# Side-chain changes in a nanobody against a NIPSNAP family protein

The surface covered by this nanobody combines strands, helices and neighbouring loops of a NIPSNAP family containing protein from Pseudomonadota. It offers exposed backbone and nonpolar patches among charged side chains. Every structure and binding effect described here is computed rather than measured.

Target sequence: MINQLRIYEIFEPNKAAFHARFRDHAMRIMKRYGFELVGMWEAQSAQRLEFVYILAWPDLETKNRSWAAFMADEEWSEIKRASRACHGDLVGVIEDRIMTPTDYAPRTGTA

Starting nanobody: EVQLVESGGGVVQPGGSLRLSCAASGFEFVLYAMYWYRQAAGIERELIASINDEDFTQYVDSVKGRFTISRDNSENTMYLQMNSLRAEDTGLYYCAKAEGETTFRYLGRVTADYWGQGTLVTVSS

Modelled complex:
């Protein structure tokens, strides 16, 4: 099992639109492709507002395949196009890290 | 194996336009941020534009408003549309990809792990 840390730059003037898109659309469509969301947070750094989430995957091959399918989903593609037309970019720079759980980490028994 | 092949360079007069292409293979293109670098004679290779997996774009000030980065994930191809070209835009243009990175994290601090041979752009009157 591996985890994936995603850190999105988001923007204060349209963060409500970002959260609505993620809550009402992204999560549902991610579930279609077997994404397992471990947690989600908003964070403020000295430089920017961030949305942070962690995914769990059985392996790297599954992660790559599921992400490719999600990014190719026609409903998601249209939602991104429409939101960009209405609000501009909701997401700025993205940081992405593949992580290995430590052997003492709490287990998620209810996936 | 990761391969990046640039094309579209050439000779153009000041004020002219060129469109560069970067054909990508050997990795899941849609998942990665992609970058354009350029290198003028006697100068270090510089990052000039980036596009991430959410299609967020960034540009250095010297090209902002004149250059447009884009991608076509169905063709595994990234583009750089260069308009209003100036003599100082002359150089070798590279597309690039970072291992494990999906985005442009730092101004000028992105470490590209793969790039192509480059395509030459010459702007002269």
């Amino acid at each position: 099992m591996i985890n994936q840390l995603r850190i999105y730059e988001i923007f204060e003037p349209n963060k409500a639109a970002f959260h609505a898109r993620f809550r009402d659309h992204a999560m549902r469509i991610m579930k279609r492709y077997g994404f397992e969301l471990v947690g989600m947070w908003e964070a403020q750094s000295a430089q920017r507002l961030e949305f942070v989430y962690i995914l769990a995957w059985p392996d790297l091959e599954t992660k790559n395949r599921s992400w490719a399918a999600f990014m190719a989903d026609e409903e998601w593609s249209e939602i991104k196009r429409a939101s960009r037309a209405c609000h501009g970019d909701l997401v700025g720079v993205i940081e992405d890290r593949i992580m290995t759980p430590t052997d003492y980490a709490p287990r998620t028994g209810t996936a | 194996e990761v391969q990046l092949v640039e094309s579209g360079g050439g000779v153009v007069q000041p004020g002219g336009s060129l469109r560069l292409s970067c054909a990508a293979s050997g990795f899941e293109f849609v998942l990665y941020a992609m970058y354009w670098y350029r290198q003028a004679a006697g100068i270090e290779r510089e990052l000039i534009a980036s596009i991430n997996d959410e299609d967020f774009t960034q540009y250095v000030d010297s090209v902002k408003g004149r250059f447009t980065i884009s991608r076509d994930n169905s063709e595994n191809t990234m583009y750089l549309q260069m308009n209003s070209l100036r003599a100082e835009d002359t150089g070798l243009y590279y597309c690039a990809k970072a291992e494990g990175e999906t985005t442009f994290r730092y101004l000028g601090r992105v470490t590209a792990d793969y790039w192509g041979q480059g395509t030459l752009v010459t702007v002269s009157s």

Numbering is sequential along each chain, not by an antibody scheme. Initially, the binder's CDR1 loop rests on helical target residues from N64 to M71, CDR2 reaches R21 and the region around G92, and CDR3 lies against I94 and E95. Each trial changes binder residues in the running best.

## Trial 1: D55N/F56H

In CDR2, D55 grazes target R84, while F56 rests on target F11, D89, G92 and V93. Computed binding goes down sharply, and the variant cannot be placed reliably. Histidine may be too polar for this patch, although the lost charge at 55 could also matter.

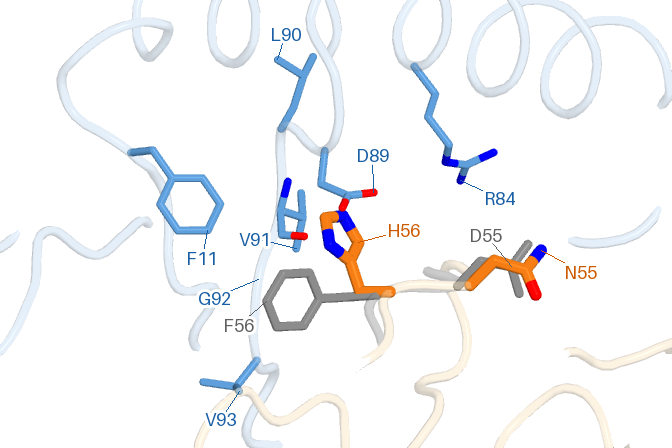
D55N/F56H overlaid on the earlier pose near target F11, R84 and V93, with old side chains gray, new ones orange and target residues blue. The close-ups each come from a single predicted structure, whose polar contacts are dashed; the text counts only contacts that most of the models share.

## Trial 2: E54D/R105I

Binder E54 forms a salt bridge with target R21, hydrogen-bonds through its backbone to R84, and lies against V91 and I94. Binder R105 contacts target E95. The predicted effect is negative. D54 keeps only the backbone bond, probably because it is too short to reach R21. I105 skims target V93, and binder E101 gains contact with target D96.

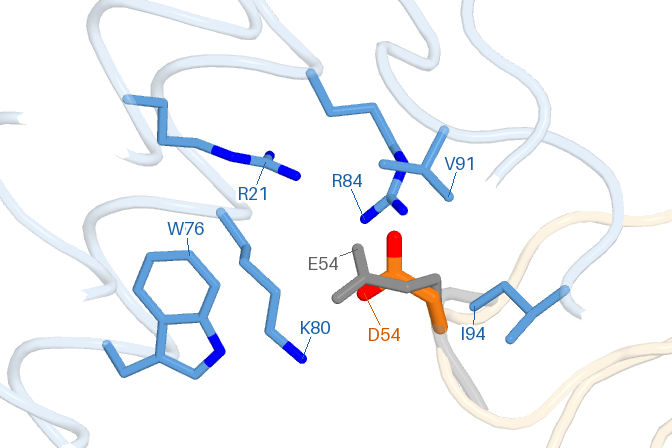
E54D near target R21, R84, V91 and I94.

## Trial 3: E54Y/R105I

The same binder residues, partners of target R21 and E95, now become tyrosine and isoleucine. Computed binding goes down. Y54 hydrogen-bonds to target Y8 and meets M71, V91 and I94, while binder E101 pairs with target K63. These gains may not repay the lost R21 bridge, but R105I could explain both this result and the previous one.

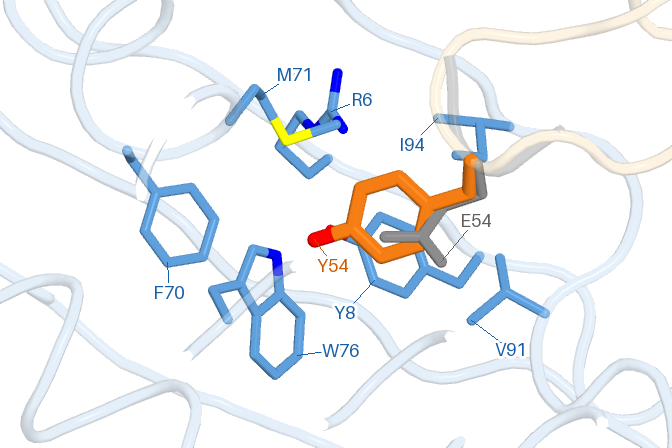
E54Y among target Y8, M71, V91 and I94.

## Trial 4: V30M/T103W

In CDR1, V30 sits on target A68 and M71. In CDR3, T103 hydrogen-bonds to the backbone of target I94 and touches E95. The predicted effect is strongly negative, with no dependable pose. Tryptophan removes a hydroxyl, and either larger side chain may crowd its site.

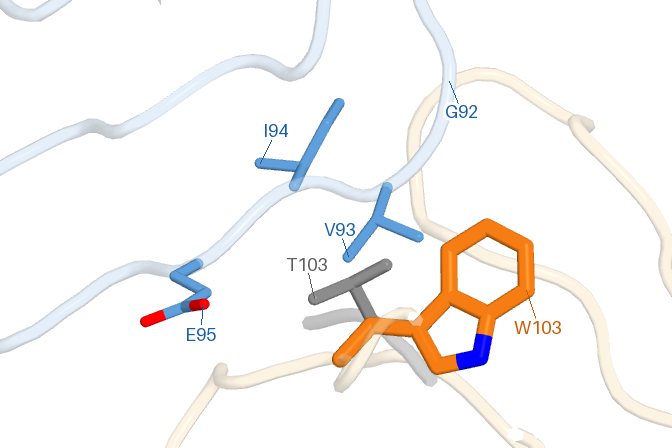
T103W beside target G92 to E95.

## Trial 5: L31I/D53T

Binder L31 lies against target N64 and W67, and binder D53 forms a salt bridge with target R6. Computed binding goes up, and both changes are carried forward. I31 adds target A68, while T53 only brushes M71, K80 and I94. Binder F104 now meets target E95, and E101 approaches the like-charged target D96. Isoleucine may fit the helix better, or a neutral residue at 53 may be easier to bury.

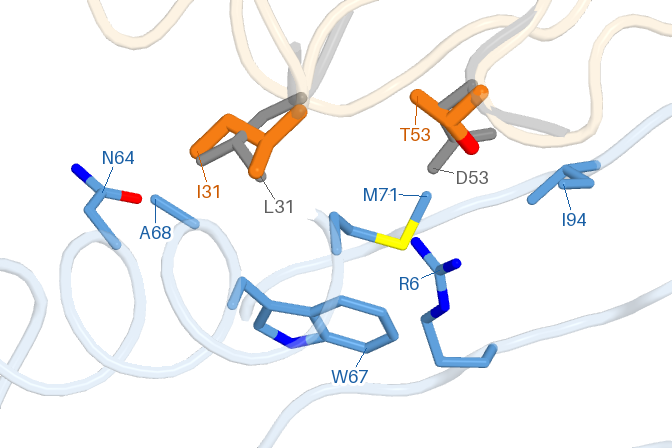
L31I/D53T with target R6, N64, W67 and A68.

## Trial 6: I31V/F56M

Binder I31 covers target N64, W67 and A68, while F56 covers D89, G92 and V93. A large drop in computed binding follows, leaving the pose uncertain. A flexible methionine probably substitutes poorly for a flat ring, and valine offers the helix less surface.

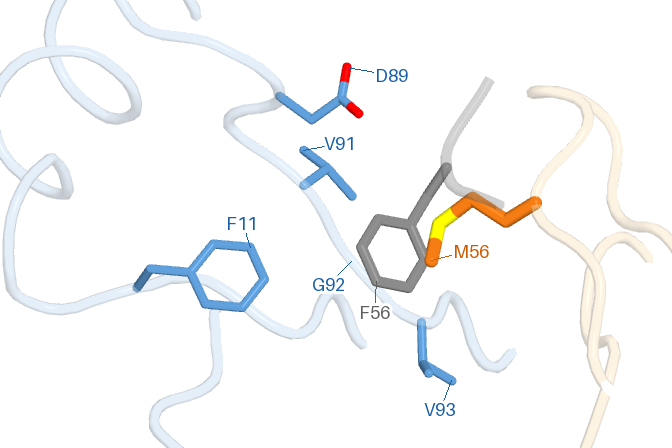
F56M near target D89, G92 and V93.

## Trial 7: I31R/F104L

Binder I31 faces the target helix at N64, W67 and A68, and F104 leans on target E95. Computed binding is essentially unchanged, so the running best stays. R31 keeps the helix contacts and hydrogen-bonds to N64, a gain perhaps offset by repulsion from target K63. L104 only skims target V93.

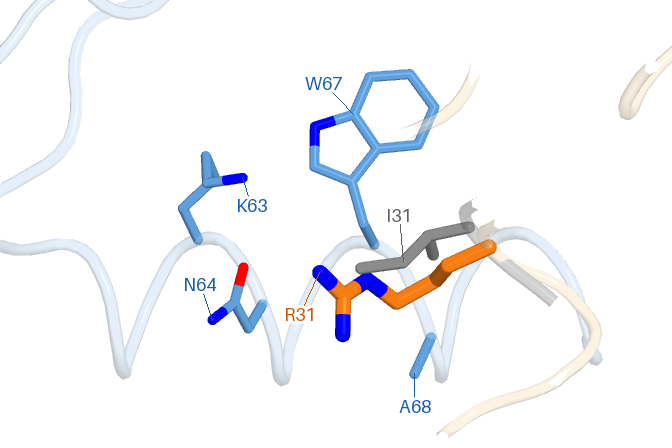
I31R against target K63, N64, W67 and A68.

## Trial 8: F56D/T103S

Binder F56 rests on target D89, G92 and V93, and T103 bonds to the target's I94 backbone. The predicted effect is large and negative, and no trustworthy pose emerges. Serine retains a hydroxyl, so the likelier cause is exchanging the ring for a negative charge near D89.

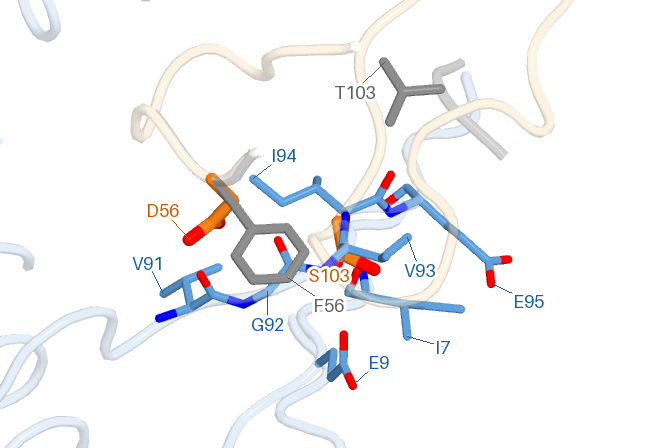
F56D/T103S overlaid on the earlier pose beside target G92, V93 and I94.

## Trial 9: F56Y/E101Q

Binder F56 occupies the patch around target G92, while E101 sits against the similarly acidic target D96. The predicted effect is neutral, and neither change is kept. Y56 contacts target F11, D89 and G92, suggesting that a similar ring serves. Q101 hydrogen-bonds to target Q4 and K63 and, through its backbone, R6. Binder T102 gains a bond to the target's I94 backbone.

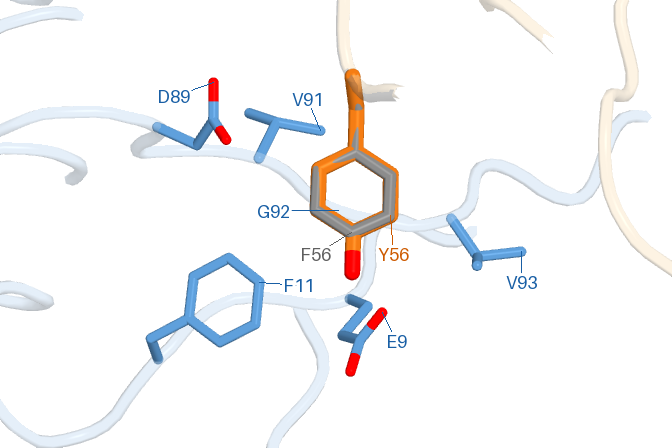
F56Y near target F11, D89 and G92.

## Trial 10: T102S/F104Y

In CDR3, T102 hydrogen-bonds to the backbone of target D96, and F104 touches target E95. The predicted effect is positive, making this the running best. S102 keeps the bond and settles against E95, Y104 merely grazes target V93, and binder E54 loses contact with target I94. The smaller serine may let the loop fit the strand better, but its contribution is not isolated.

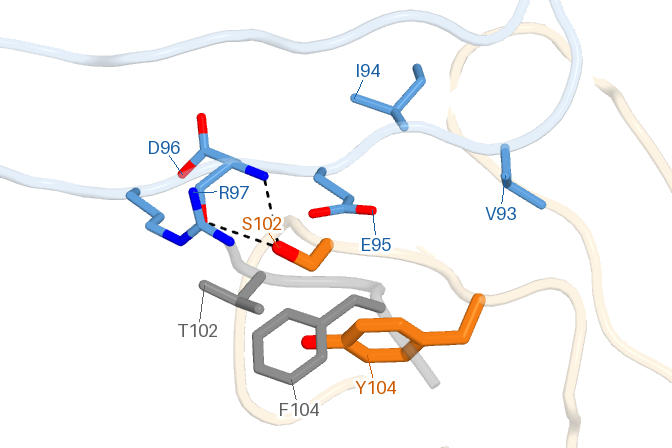
T102S/F104Y along target V93 to R97.

## Trial 11: N52P/S102H

Binder N52 and S102 hydrogen-bond to the target backbone at G92 and D96, respectively. Computed binding falls steeply, and the binder's placement is unresolved. Proline cannot donate a hydrogen bond and may distort CDR2, while histidine may be too bulky beside the strand.

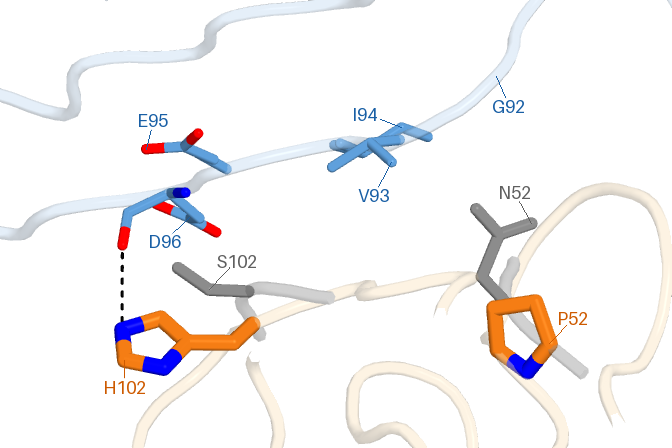
N52P/S102H along target G92 to D96.

## Trial 12: E28I/E101V

Binder E28 touches target A68. In the running best, E101 remains against target D96 but also hydrogen-bonds to Q4 and forms salt bridges with R6 and K63. Computed binding goes down. I28 shifts to target N64, V101 scarcely reaches D96, and binder F56 loses target V93. Removing the polar network at 101 is the probable cost.

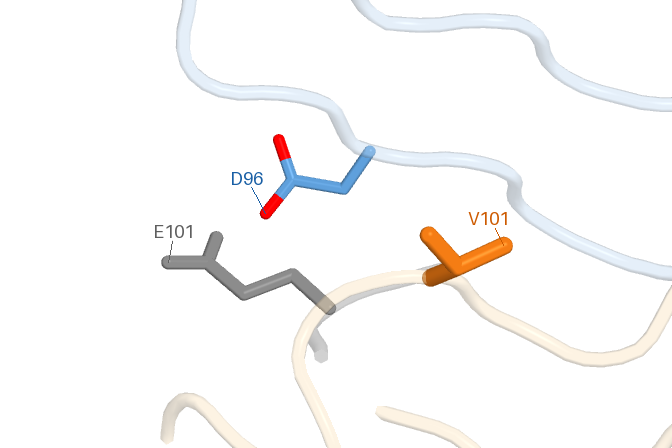
E101V beside target D96, with the earlier binder overlaid on the new pose.

## Trial 13: V30I/D55G

Binder V30 lies on target A68 and M71, whereas D55 only brushes R84 and D89. The predicted effect is negative. I30 adds target A72 and binder E54 gains a bridge to target K80, but G55 makes no lasting contact and T103 loses its bond to the target's I94 backbone. Extra bulk at 30 or flexibility at 55 may shift the loops.

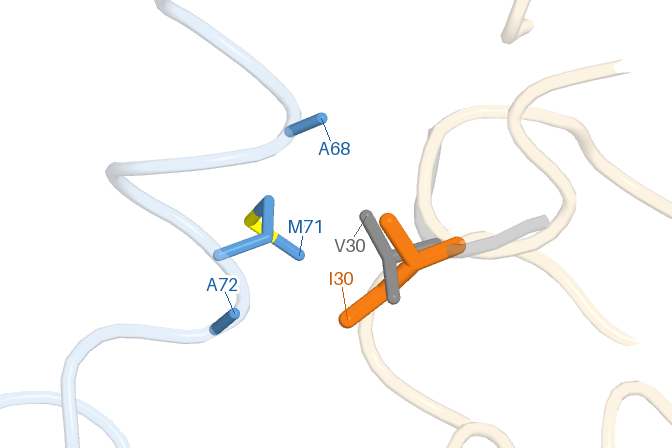
V30I against target A68, M71 and A72.

## Trial 14: D55Y/E101H

Binder D55 lightly touches target R84 and D89, while E101 bridges to target R6 and K63. The pair lowers computed binding. Y55 rests on R84, but H101 retains only contact with target D96. As with valine, losing the polar partners of 101 seems the likelier explanation.

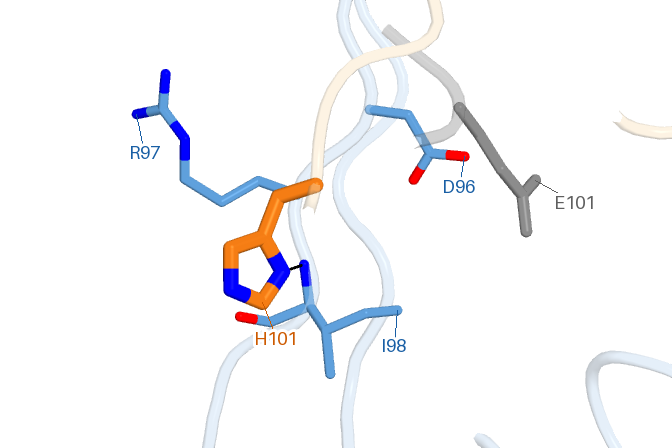
E101H near target D96 to I98, with the earlier binder overlaid on the new pose.

## Trial 15: S102T/R105Y

Binder S102 engages target E95 and the D96 backbone, and R105 now forms a salt bridge with target E9. Here the predicted effect is negative. T102 only skims the strand, Y105 finds no stable partner, and binder E101 loses its bridge to target K63. Threonine bonded to D96 in an earlier design, so losing the E9 bridge may be what loosens CDR3.

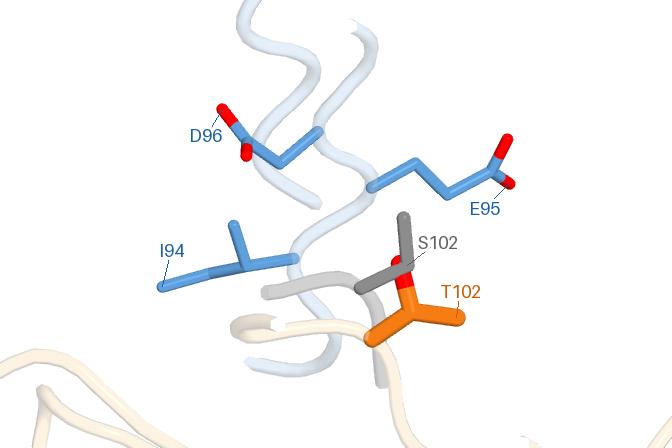
S102T beside target I94, E95 and D96.

## Trial 16: N52T/F56A

Binder N52 bonds to the backbone of target G92, and F56 covers that glycine along with D89 and V93. Computed binding goes far down, without a credible pose. Shortening both side chains plausibly removes CDR2's hold on this spot.

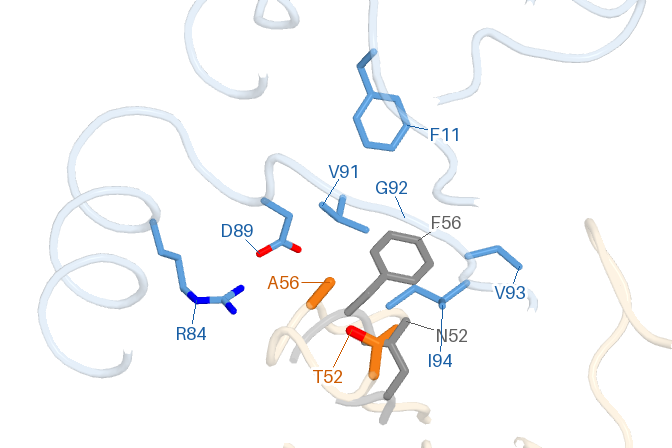
N52T/F56A around target D89, G92 and V93.

## Trial 17: F56N/R105K

Binder F56 spans target D89, G92 and V93, while R105 pairs with target E9. The predicted effect is strongly negative. N56 contacts only G92, and K105 holds no partner despite keeping its charge. The bridges from binder E54 to target R21 and from E101 to target K63 also vanish, suggesting a disturbance across the interface.

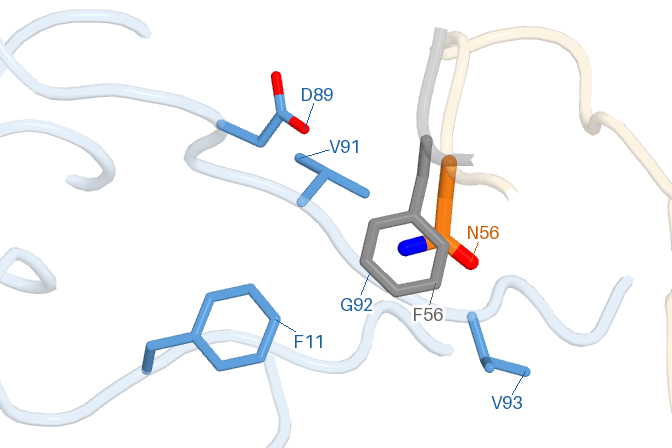
F56N near target D89, G92 and V93.

## The L31I/D53T/T102S/F104Y design

The best design overall comes from trial 10 and includes the changes from trial 5. Its computed binding is far above that of the start, and its interface is modelled with confidence.

Final sequence: EVQLVESGGGVVQPGGSLRLSCAASGFEFVIYAMYWYRQAAGIERELIASINTEDFTQYVDSVKGRFTISRDNSENTMYLQMNSLRAEDTGLYYCAKAEGESTYRYLGRVTADYWGQGTLVTVSS

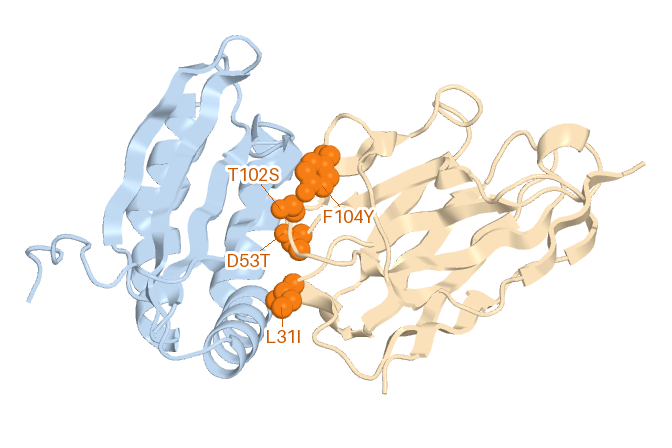
The whole complex, with the target pale blue, the binder pale orange and the L31I/D53T/T102S/F104Y side chains as orange spheres.

## What the predictions favor

Because the changes come in pairs, preferences at single positions are inferences. In CDR1, the predictions favor compact nonpolar side chains: V30 on target A68 and M71, and I31 on target N64 and W67, where arginine also appears tolerated.

In CDR2, they favor N52 bonding to the target's G92 backbone, a glutamate at 54 long enough to reach target R21, and a six-membered aromatic ring at 56, either phenylalanine or tyrosine. Position 53 can be neutral.

In CDR3, they favor glutamate or glutamine at 101 facing target Q4, R6 and K63, the small hydroxyl residues S102 and T103 along the target backbone at D96 and I94, and arginine at 105 opposite target E9.

They disfavor small, polar or flexible replacements for the ring at 56, bulky residues at 102 and 103, and changes that break the polar contacts of 52, 54, 101 or 105, even where new contacts form elsewhere.